# Designing a minibinder against a Penicillium DUF2087 protein

The target is a DUF2087 domain-containing protein from Penicillium.

Target sequence: MLHGSDSGIPLLSHSIELLASRRQSVYPLSSAEIISEILTSGADPNQPYQGLNGKEQTPWLVVLDYLREADRRRWIEYYDTSEHGTSRLAVIISLFIQHGADPNGLLVETKFDPSASALEIITAIYRKYAAPEFGRLRQVLIEKGALEREGHGILYQVYGT

Starting binder: MKSPELRAIIRAVKNGDVSEVVKLLLKELEARGFDVSNVNVEKFSDKVIYALIALYLSYLFPDFDPDEVDFRRR

In silico complex, binder last:
């Protein structure tokens, strides 16, 4: 919740939301350095709290939701790149995984979006853009125990060339 | 920069008083209901503390202009 009461929201979640607001270019440090220090200090990427829709939320799920939104709006190919050509969002995702983010993290179905796992979102982005950092993230998730969802009827789809 | 809280934070930043900057920022975050209990700011580097402050000052005080304060030493 960025616009109303922020009671009970972990600093990690709120920092991600502020950094994702497309104001990163005005700060002297990368988003990754800020998030790294918060995680290293002991913040839990899986800390449960009540989201706006009454459903359980975690900082990891906030990151996954912003990754899906960034892909949907095509920010990954035009906006989310460091001066060294590496996706800033991919670096943040890597930090979360390194600090124990659930490799089977799942965005549950809503009225407007089908459910989507971390593995599904990252795999779709990797297939769409062939970006090597997302290929590495996919492999790390699998090594950490991410499973494909067998028998699931709706998968996140990436369209375009 | 109009509120007393924002002026105090900017003064502490300009004085290089890192512990006062952290104290004031955490006080304001807690007053707004943020959960800072899982974050040990004692472990943060000064560089990251100032970056976090710049990030949150824009949120906490909409009239704050981050270009008014250079968080790298001038």
């Amino acid at each position: 919740m960025l616009h109303g009461s922020d009671s009970g929201i972990p600093l990690l979640s709120h920092s991600i939301e502020l950094l994702a607001s497309r104001r990163q270019s005005v700060y002297p440090l990368s988003s990754a350095e800020i998030i790294s220090e918060i995680l290293t200090s002991g913040a839990d990427p899986n800390q449960p709290y009540q989201g706006l829709n009454g459903k359980e939320q975690t900082p990891w799920l906030v990151v996954l939701d912003y990754l899906r939104e960034a892909d949907r709006r095509r920010w990954i190919e035009y906006y989310d790149t460091s001066e060294h050509g590496t996706s800033r969002l991919a670096v943040i995702i890597s930090l979360f995984i390194q600090h124990g983010a659930d490799p089977n993290g799942l965005l549950v179905e809503t009225k407007f979006d089908p459910s989507a796992s971390a593995l599904e979102i990252i795999t779709a982005i990797y297939r769409k853009y062939a970006a090597p950092e997302f290929g590495r993230l996919r492999q790390v998730l699998i090594e950490k125990g991410a499973l494909e969802r067998e028998g699931h009827g709706i998968l996140y789809q990436v369209y375009g060339t | 920069m109009k509120s007393p809280e924002l002026r105090a934070i900017i003064r502490a930043v300009k004085n290089g008083d890192v512990s006062e900057v952290v104290k004031l920022l955490l006080k304001e975050l807690e007053a707004r209901g943020f959960d800072v209990s899982n974050v040990n700011v004692e472990k943060f580097s000064d560089k990251v503390i100032y970056a976090l402050i710049a990030l949150y000052l824009s949120y906490l005080f909409p009239d704050f202009d981050p270009d008014e304060v250079d968080f790298r030493r001038r």

All structures and binding outcomes here are computed, and none has been measured.

## Helix 3 and the loop before it

Round 1. With V48M and Y56V, the binder is expected to bind less tightly. In the binder's third helix, V48 rests against target E37, while Y56 lies on target L11, H14 and L18 and hydrogen-bonds to S15. The variant cannot be placed reliably. Methionine may crowd its site, and valine lacks tyrosine's reach and hydroxyl, but the effects cannot be separated.

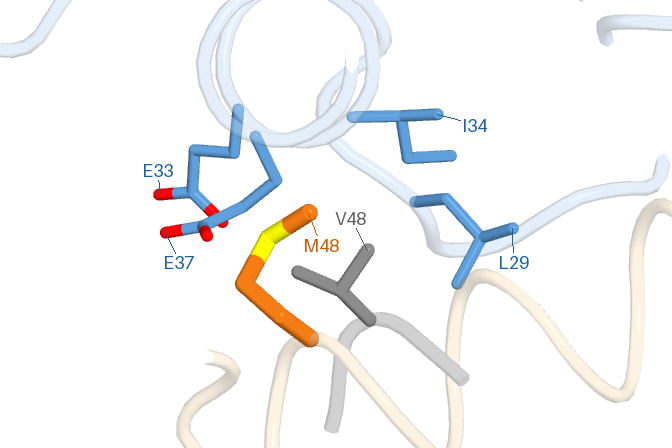
V48M near target L29, E33, I34 and E37, with the old side chain gray, the new one orange and target residues blue. Only one of the repeated predictions is pictured each time, with dashes for its possible hydrogen bonds; a bond that most other predictions lack is treated as absent in the text.

Round 2. The pair L55A and Y59R is predicted to destabilize binding. These helix 3 residues cover a largely nonpolar patch, L55 touching target L18 and L19, and Y59 touching target H14 and L18. No dependable complex emerges. Shrinking one side chain and charging the other plausibly leaves target L18 poorly covered.

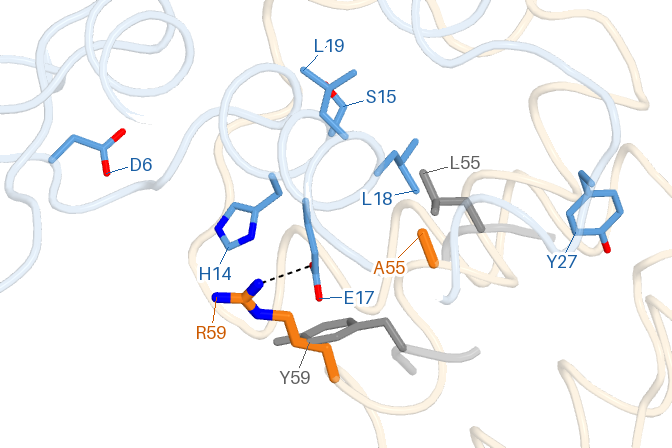
L55A and Y59R near target H14, L18 and L19.

Round 3. The L29K and F44L variant is predicted to lose affinity. Binder L29, in helix 2, only grazes target L11, whereas the loop residue F44 lies across target E37, I38 and S41. The variant's position is uncertain, and this round alone cannot distinguish the added charge from the lost ring.

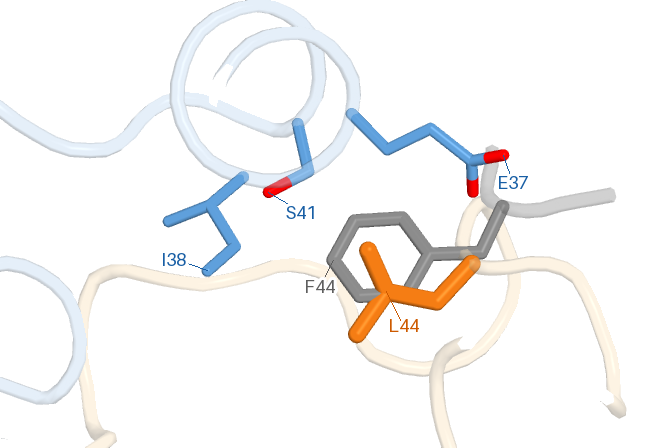
F44L beside target E37, I38 and S41.

Round 4. If F34H and A51L are made, binding is likely to be poorer. Binder F34, in the loop, leans on target H14, and A51, in helix 3, sits against target L29 and I34. No convincing arrangement is found. Histidine may be too polar, or leucine too large for the space alanine occupies.

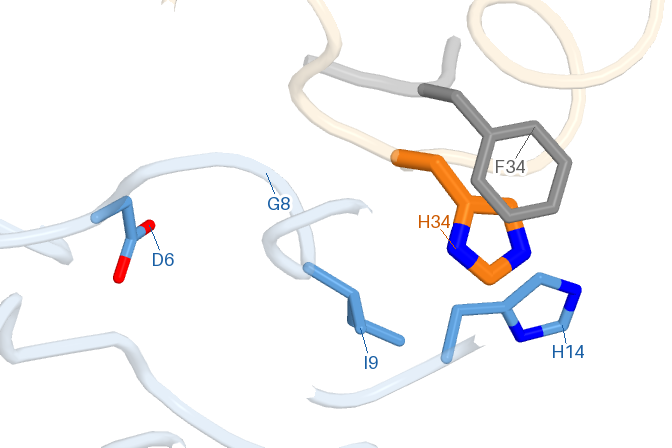
F34H near target G8, I9 and H14.

Round 5. With Y56L alone, the binder is expected to bind less tightly. The model no longer settles on a binding mode. Leucine could offer nonpolar surface to target L11 and L18, but it has no ring to lay against target H14 and no polar group for S15, suggesting that hydrophobicity alone is insufficient here. The starting binder remains the best design so far.

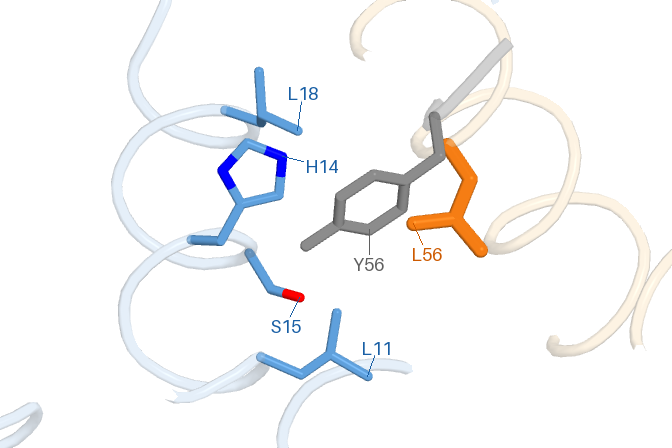
Y56L among target L11, H14, S15 and L18.

## The rim and the contact with target E37

Round 6. S58I is predicted to be neutral for binding. The serine, in helix 3, has no lasting contact with the target, and isoleucine merely brushes target R23 and V26. Binder S45 also gains a backbone hydrogen bond to target E37. These additions apparently count for little, and the mutation is not kept.

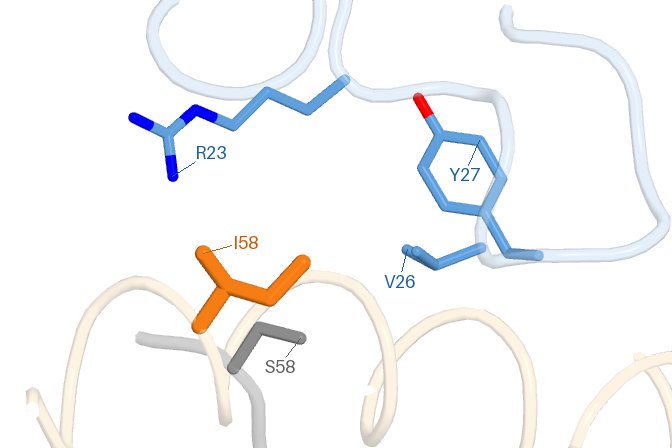
S58I near target R23, V26 and Y27.

Round 7. The F44L variant is predicted to gain affinity. Leucine touches only target E37, giving up phenylalanine's contacts with target I38 and S41. However, binder S45 now hydrogen-bonds to target E37 through both backbone and side chain, and binder L52 meets target I34. The smaller residue may let its neighbors settle closer. This becomes the best design so far, and it points to L29K as the likely liability in round 3.

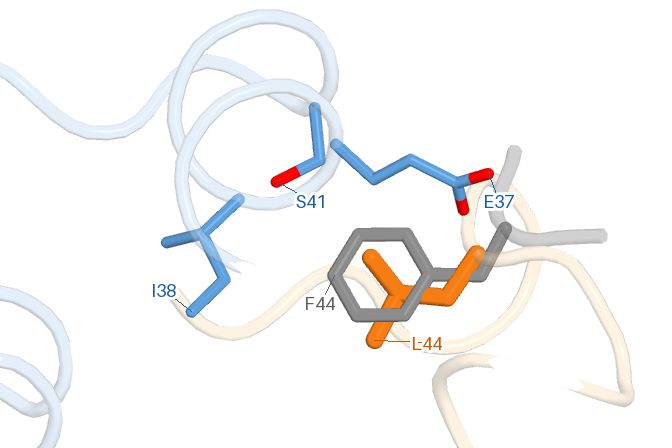
F44L alone, beside target E37, I38 and S41.

Round 8. If S58Y and R74V are added, binding is likely to be poorer. Tyrosine reaches target R23 and V26, while the binder's terminal position 74 stays unengaged. Binder Y56 gains a hydrogen bond to target H14 but loses one to the backbone of L11, and binder V48 leaves target I34. The rim contact may come at the expense of central packing, though R74V could also contribute.

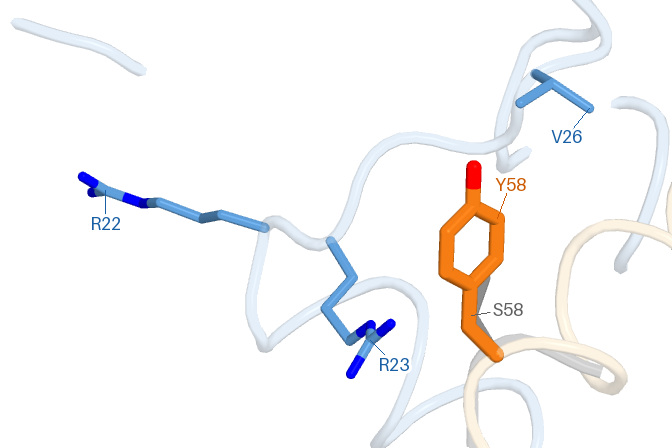
S58Y near target R22, R23 and V26.

Round 9. With S45A, the binder is expected to bind far less tightly. This loop serine holds target E37 by backbone and side-chain hydrogen bonds, and the alanine variant has no reliable placement. Since only a hydroxyl is removed, its bond to the carboxylate appears to be an important anchor.

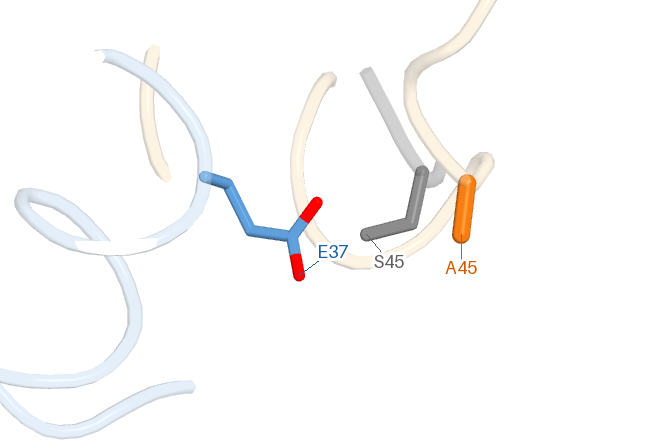
S45A beside target E37.

Round 10. K43H is predicted to destabilize binding. The loop lysine lies against target S41, whereas histidine makes only glancing contact with target E37. A long, flexible side chain probably suits this edge better, and its positive charge may complement the nearby acid.

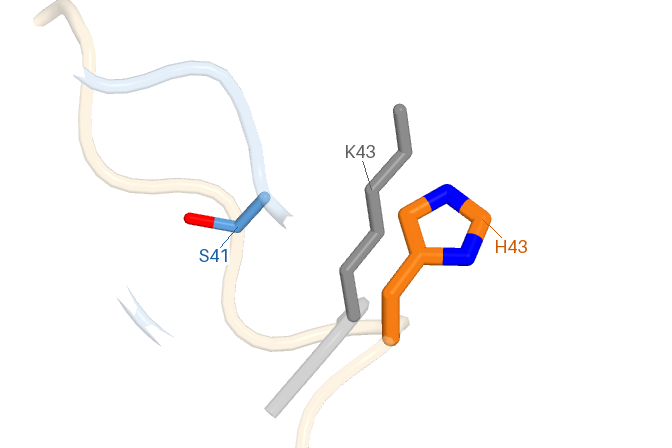
K43H beside target S41.

## Nonpolar contacts and the C terminus

Round 11. The F34Q and L44T variant is predicted to lose much of its affinity. In the best design so far, binder F34 contacts target I9 and H14, and binder L44 contacts target E37. Both replacements are more polar, and the complex becomes uncertain. Lost nonpolar packing at either loop position could be responsible.

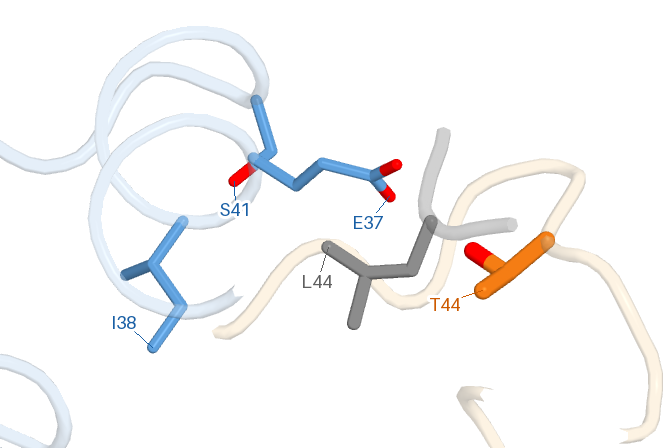
L44T near target E37, I38 and S41, with the variant laid onto the earlier design's pose.

Round 12. If D46N and A51S are made, binding is likely to be much poorer. In helix 3, D46 has no stable partner on the target, while A51 touches target I34. The variant finds no clear binding position. A hydroxyl may be unwelcome against isoleucine, but removing the aspartate's charge could also disturb the start of the helix.

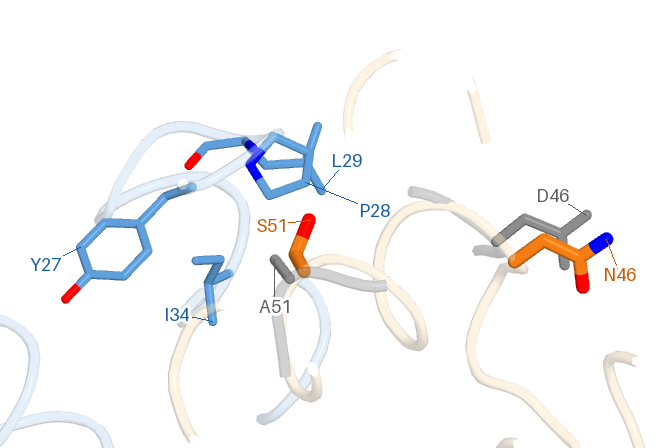
A51S and D46N near target Y27, P28, L29 and I34.

Round 13. With F34Y and S45D, the binder is expected to bind far less tightly. The first adds a hydroxyl to the ring that meets target I9 and H14. The second replaces the binder's hydrogen-bond donor to target E37 with another acid. No trustworthy complex results. Repulsion would fit the sensitivity seen with S45A, although F34Y may share the blame.

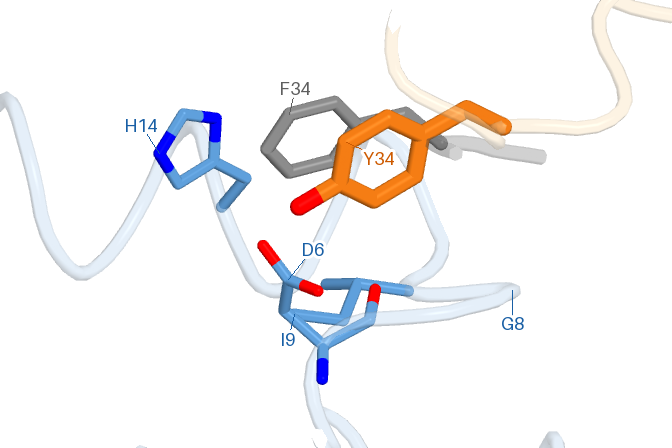
F34Y near target G8, I9 and H14, with the variant laid onto the earlier design's pose.

Round 14. R74Y is predicted to destabilize binding. Neither arginine nor tyrosine at the binder's C terminus touches the target consistently, so the contacts do not explain this result.

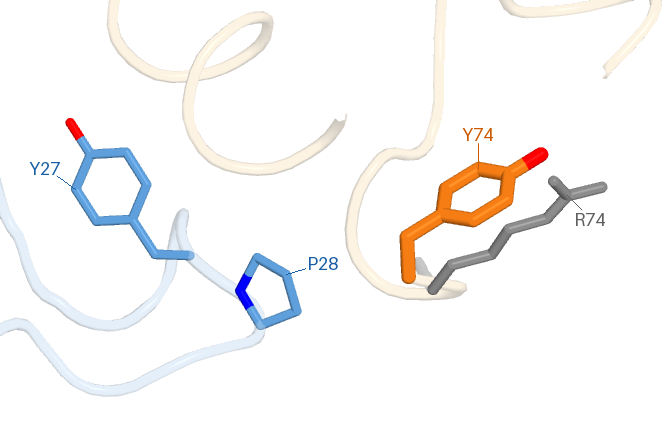
R74Y with target Y27 and P28.

Round 15. The L44M and L52V variant is predicted to suffer a large loss of affinity. Binder L44 rests on target E37, and L52, in helix 3, on target I34. The variant cannot be positioned with confidence. Although both replacements are hydrophobic, methionine changes the shape and valine shortens the reach, so precise fit may matter along this target helix.

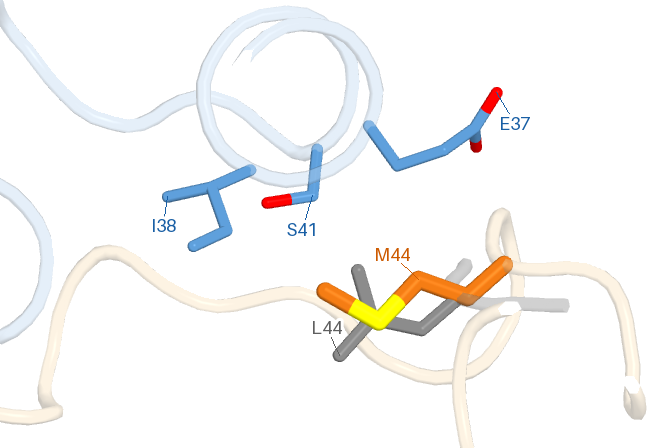
L44M beside target E37, I38 and S41.

## The surroundings of target L11 and Q47

Round 16. If L29D is made, binding is likely to be much poorer. Binder L29 makes only marginal contact with target L11, yet replacing it leaves the binding mode unresolved. Together with L29K, this suggests that either charge is unwelcome, perhaps because the leucine supports the binder's own fold.

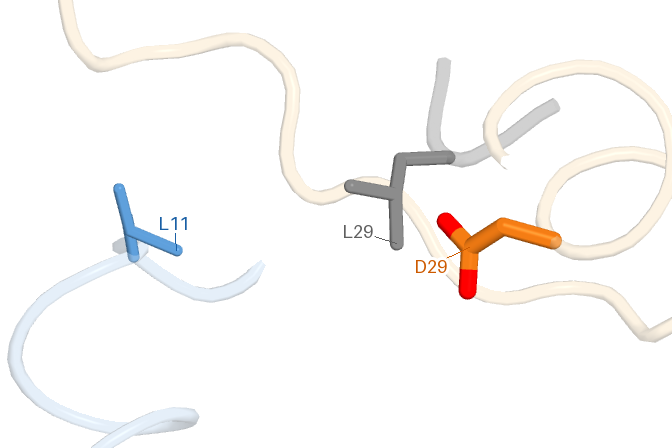
Binder L29D near target L11.

Round 17. With N38Q, the binder is expected to bind more tightly. The loop asparagine hydrogen-bonds to target Q47. Glutamine instead lies against target A43, D44 and Q47 and hydrogen-bonds to the backbone of D44, while its own backbone pairs with that of A43. The extra methylene seems to bring the amide within reach of more of this target loop. N38Q joins F44L in the best design so far.

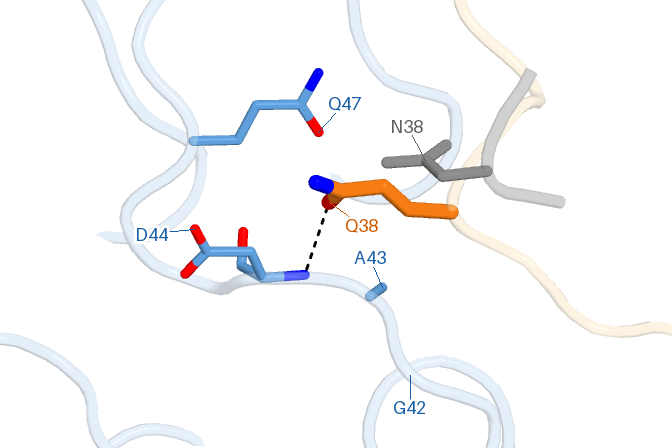
N38Q beside target G42, A43, D44 and Q47.

Round 18. The pair V48A and Y56H is predicted to stabilize binding. Alanine keeps the contact with target E37 but releases I34. Histidine retains contact with target L11, H14 and L18, and both touches and hydrogen-bonds to S15, though tyrosine's bond to the S15 backbone is gone.

Nearby, binder L55 reaches target S15, binder N40 trades packing on target S41 for a backbone hydrogen bond, and binder L52 leaves target I34. Smaller side chains may let helix 3 seat more closely, with histidine preserving the ring and polarity that valine and leucine lack. Both mutations are kept, and neither can be credited alone.

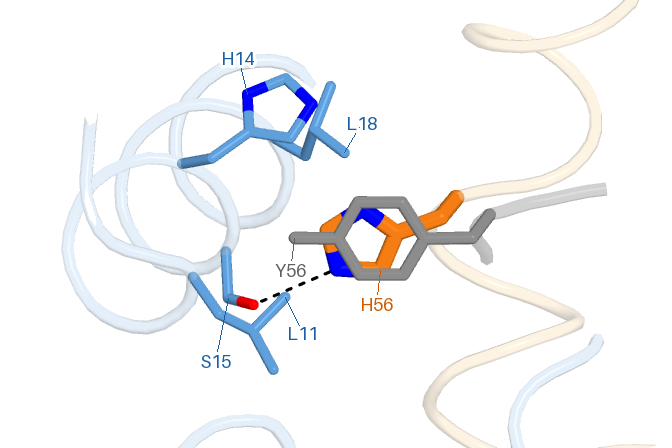
Y56H among target L11, H14, S15 and L18.

## What the target asks of a binder

The best design overall carries N38Q, F44L, V48A and Y56H. Its interface is modelled confidently, and it is predicted to bind far better than the starting binder.

Final binder: MKSPELRAIIRAVKNGDVSEVVKLLLKELEARGFDVSQVNVEKLSDKAIYALIALHLSYLFPDFDPDEVDFRRR

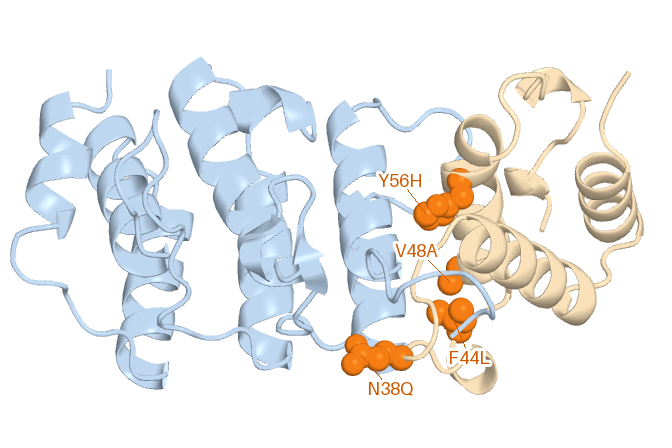
The final complex, with the target pale blue, the binder pale orange and side chains that differ from the start shown as orange spheres.

Against the target helix bearing L11, H14, S15, L18 and L19, the predictions favor a hydrogen-bonding ring at binder position 56, flanked by L55 and Y59. Along the target helix bearing I34, E37, I38 and S41, they favor leucine at binder position 44 and a serine at 45 to hold target E37. Small A48 and A51 and the longer L52 complete this face, although their evidence comes from paired mutations.

The binder's loop carries the rest of the modelled interface. F34 meets target I9 and H14, while G33, D35 and N40 pair with the target backbone. The predictions favor glutamine at binder position 38, reaching target D44 and Q47, and lysine over histidine at 43.

They disfavor charge at binder position 29, loss of the serine hydroxyl at 45, a purely aliphatic side chain at 56 and, for unclear reasons, replacing R74. Extra bulk at 58 brings no predicted benefit. Overall, the predictions favor close fit and well-placed hydrogen bonds over larger side chains.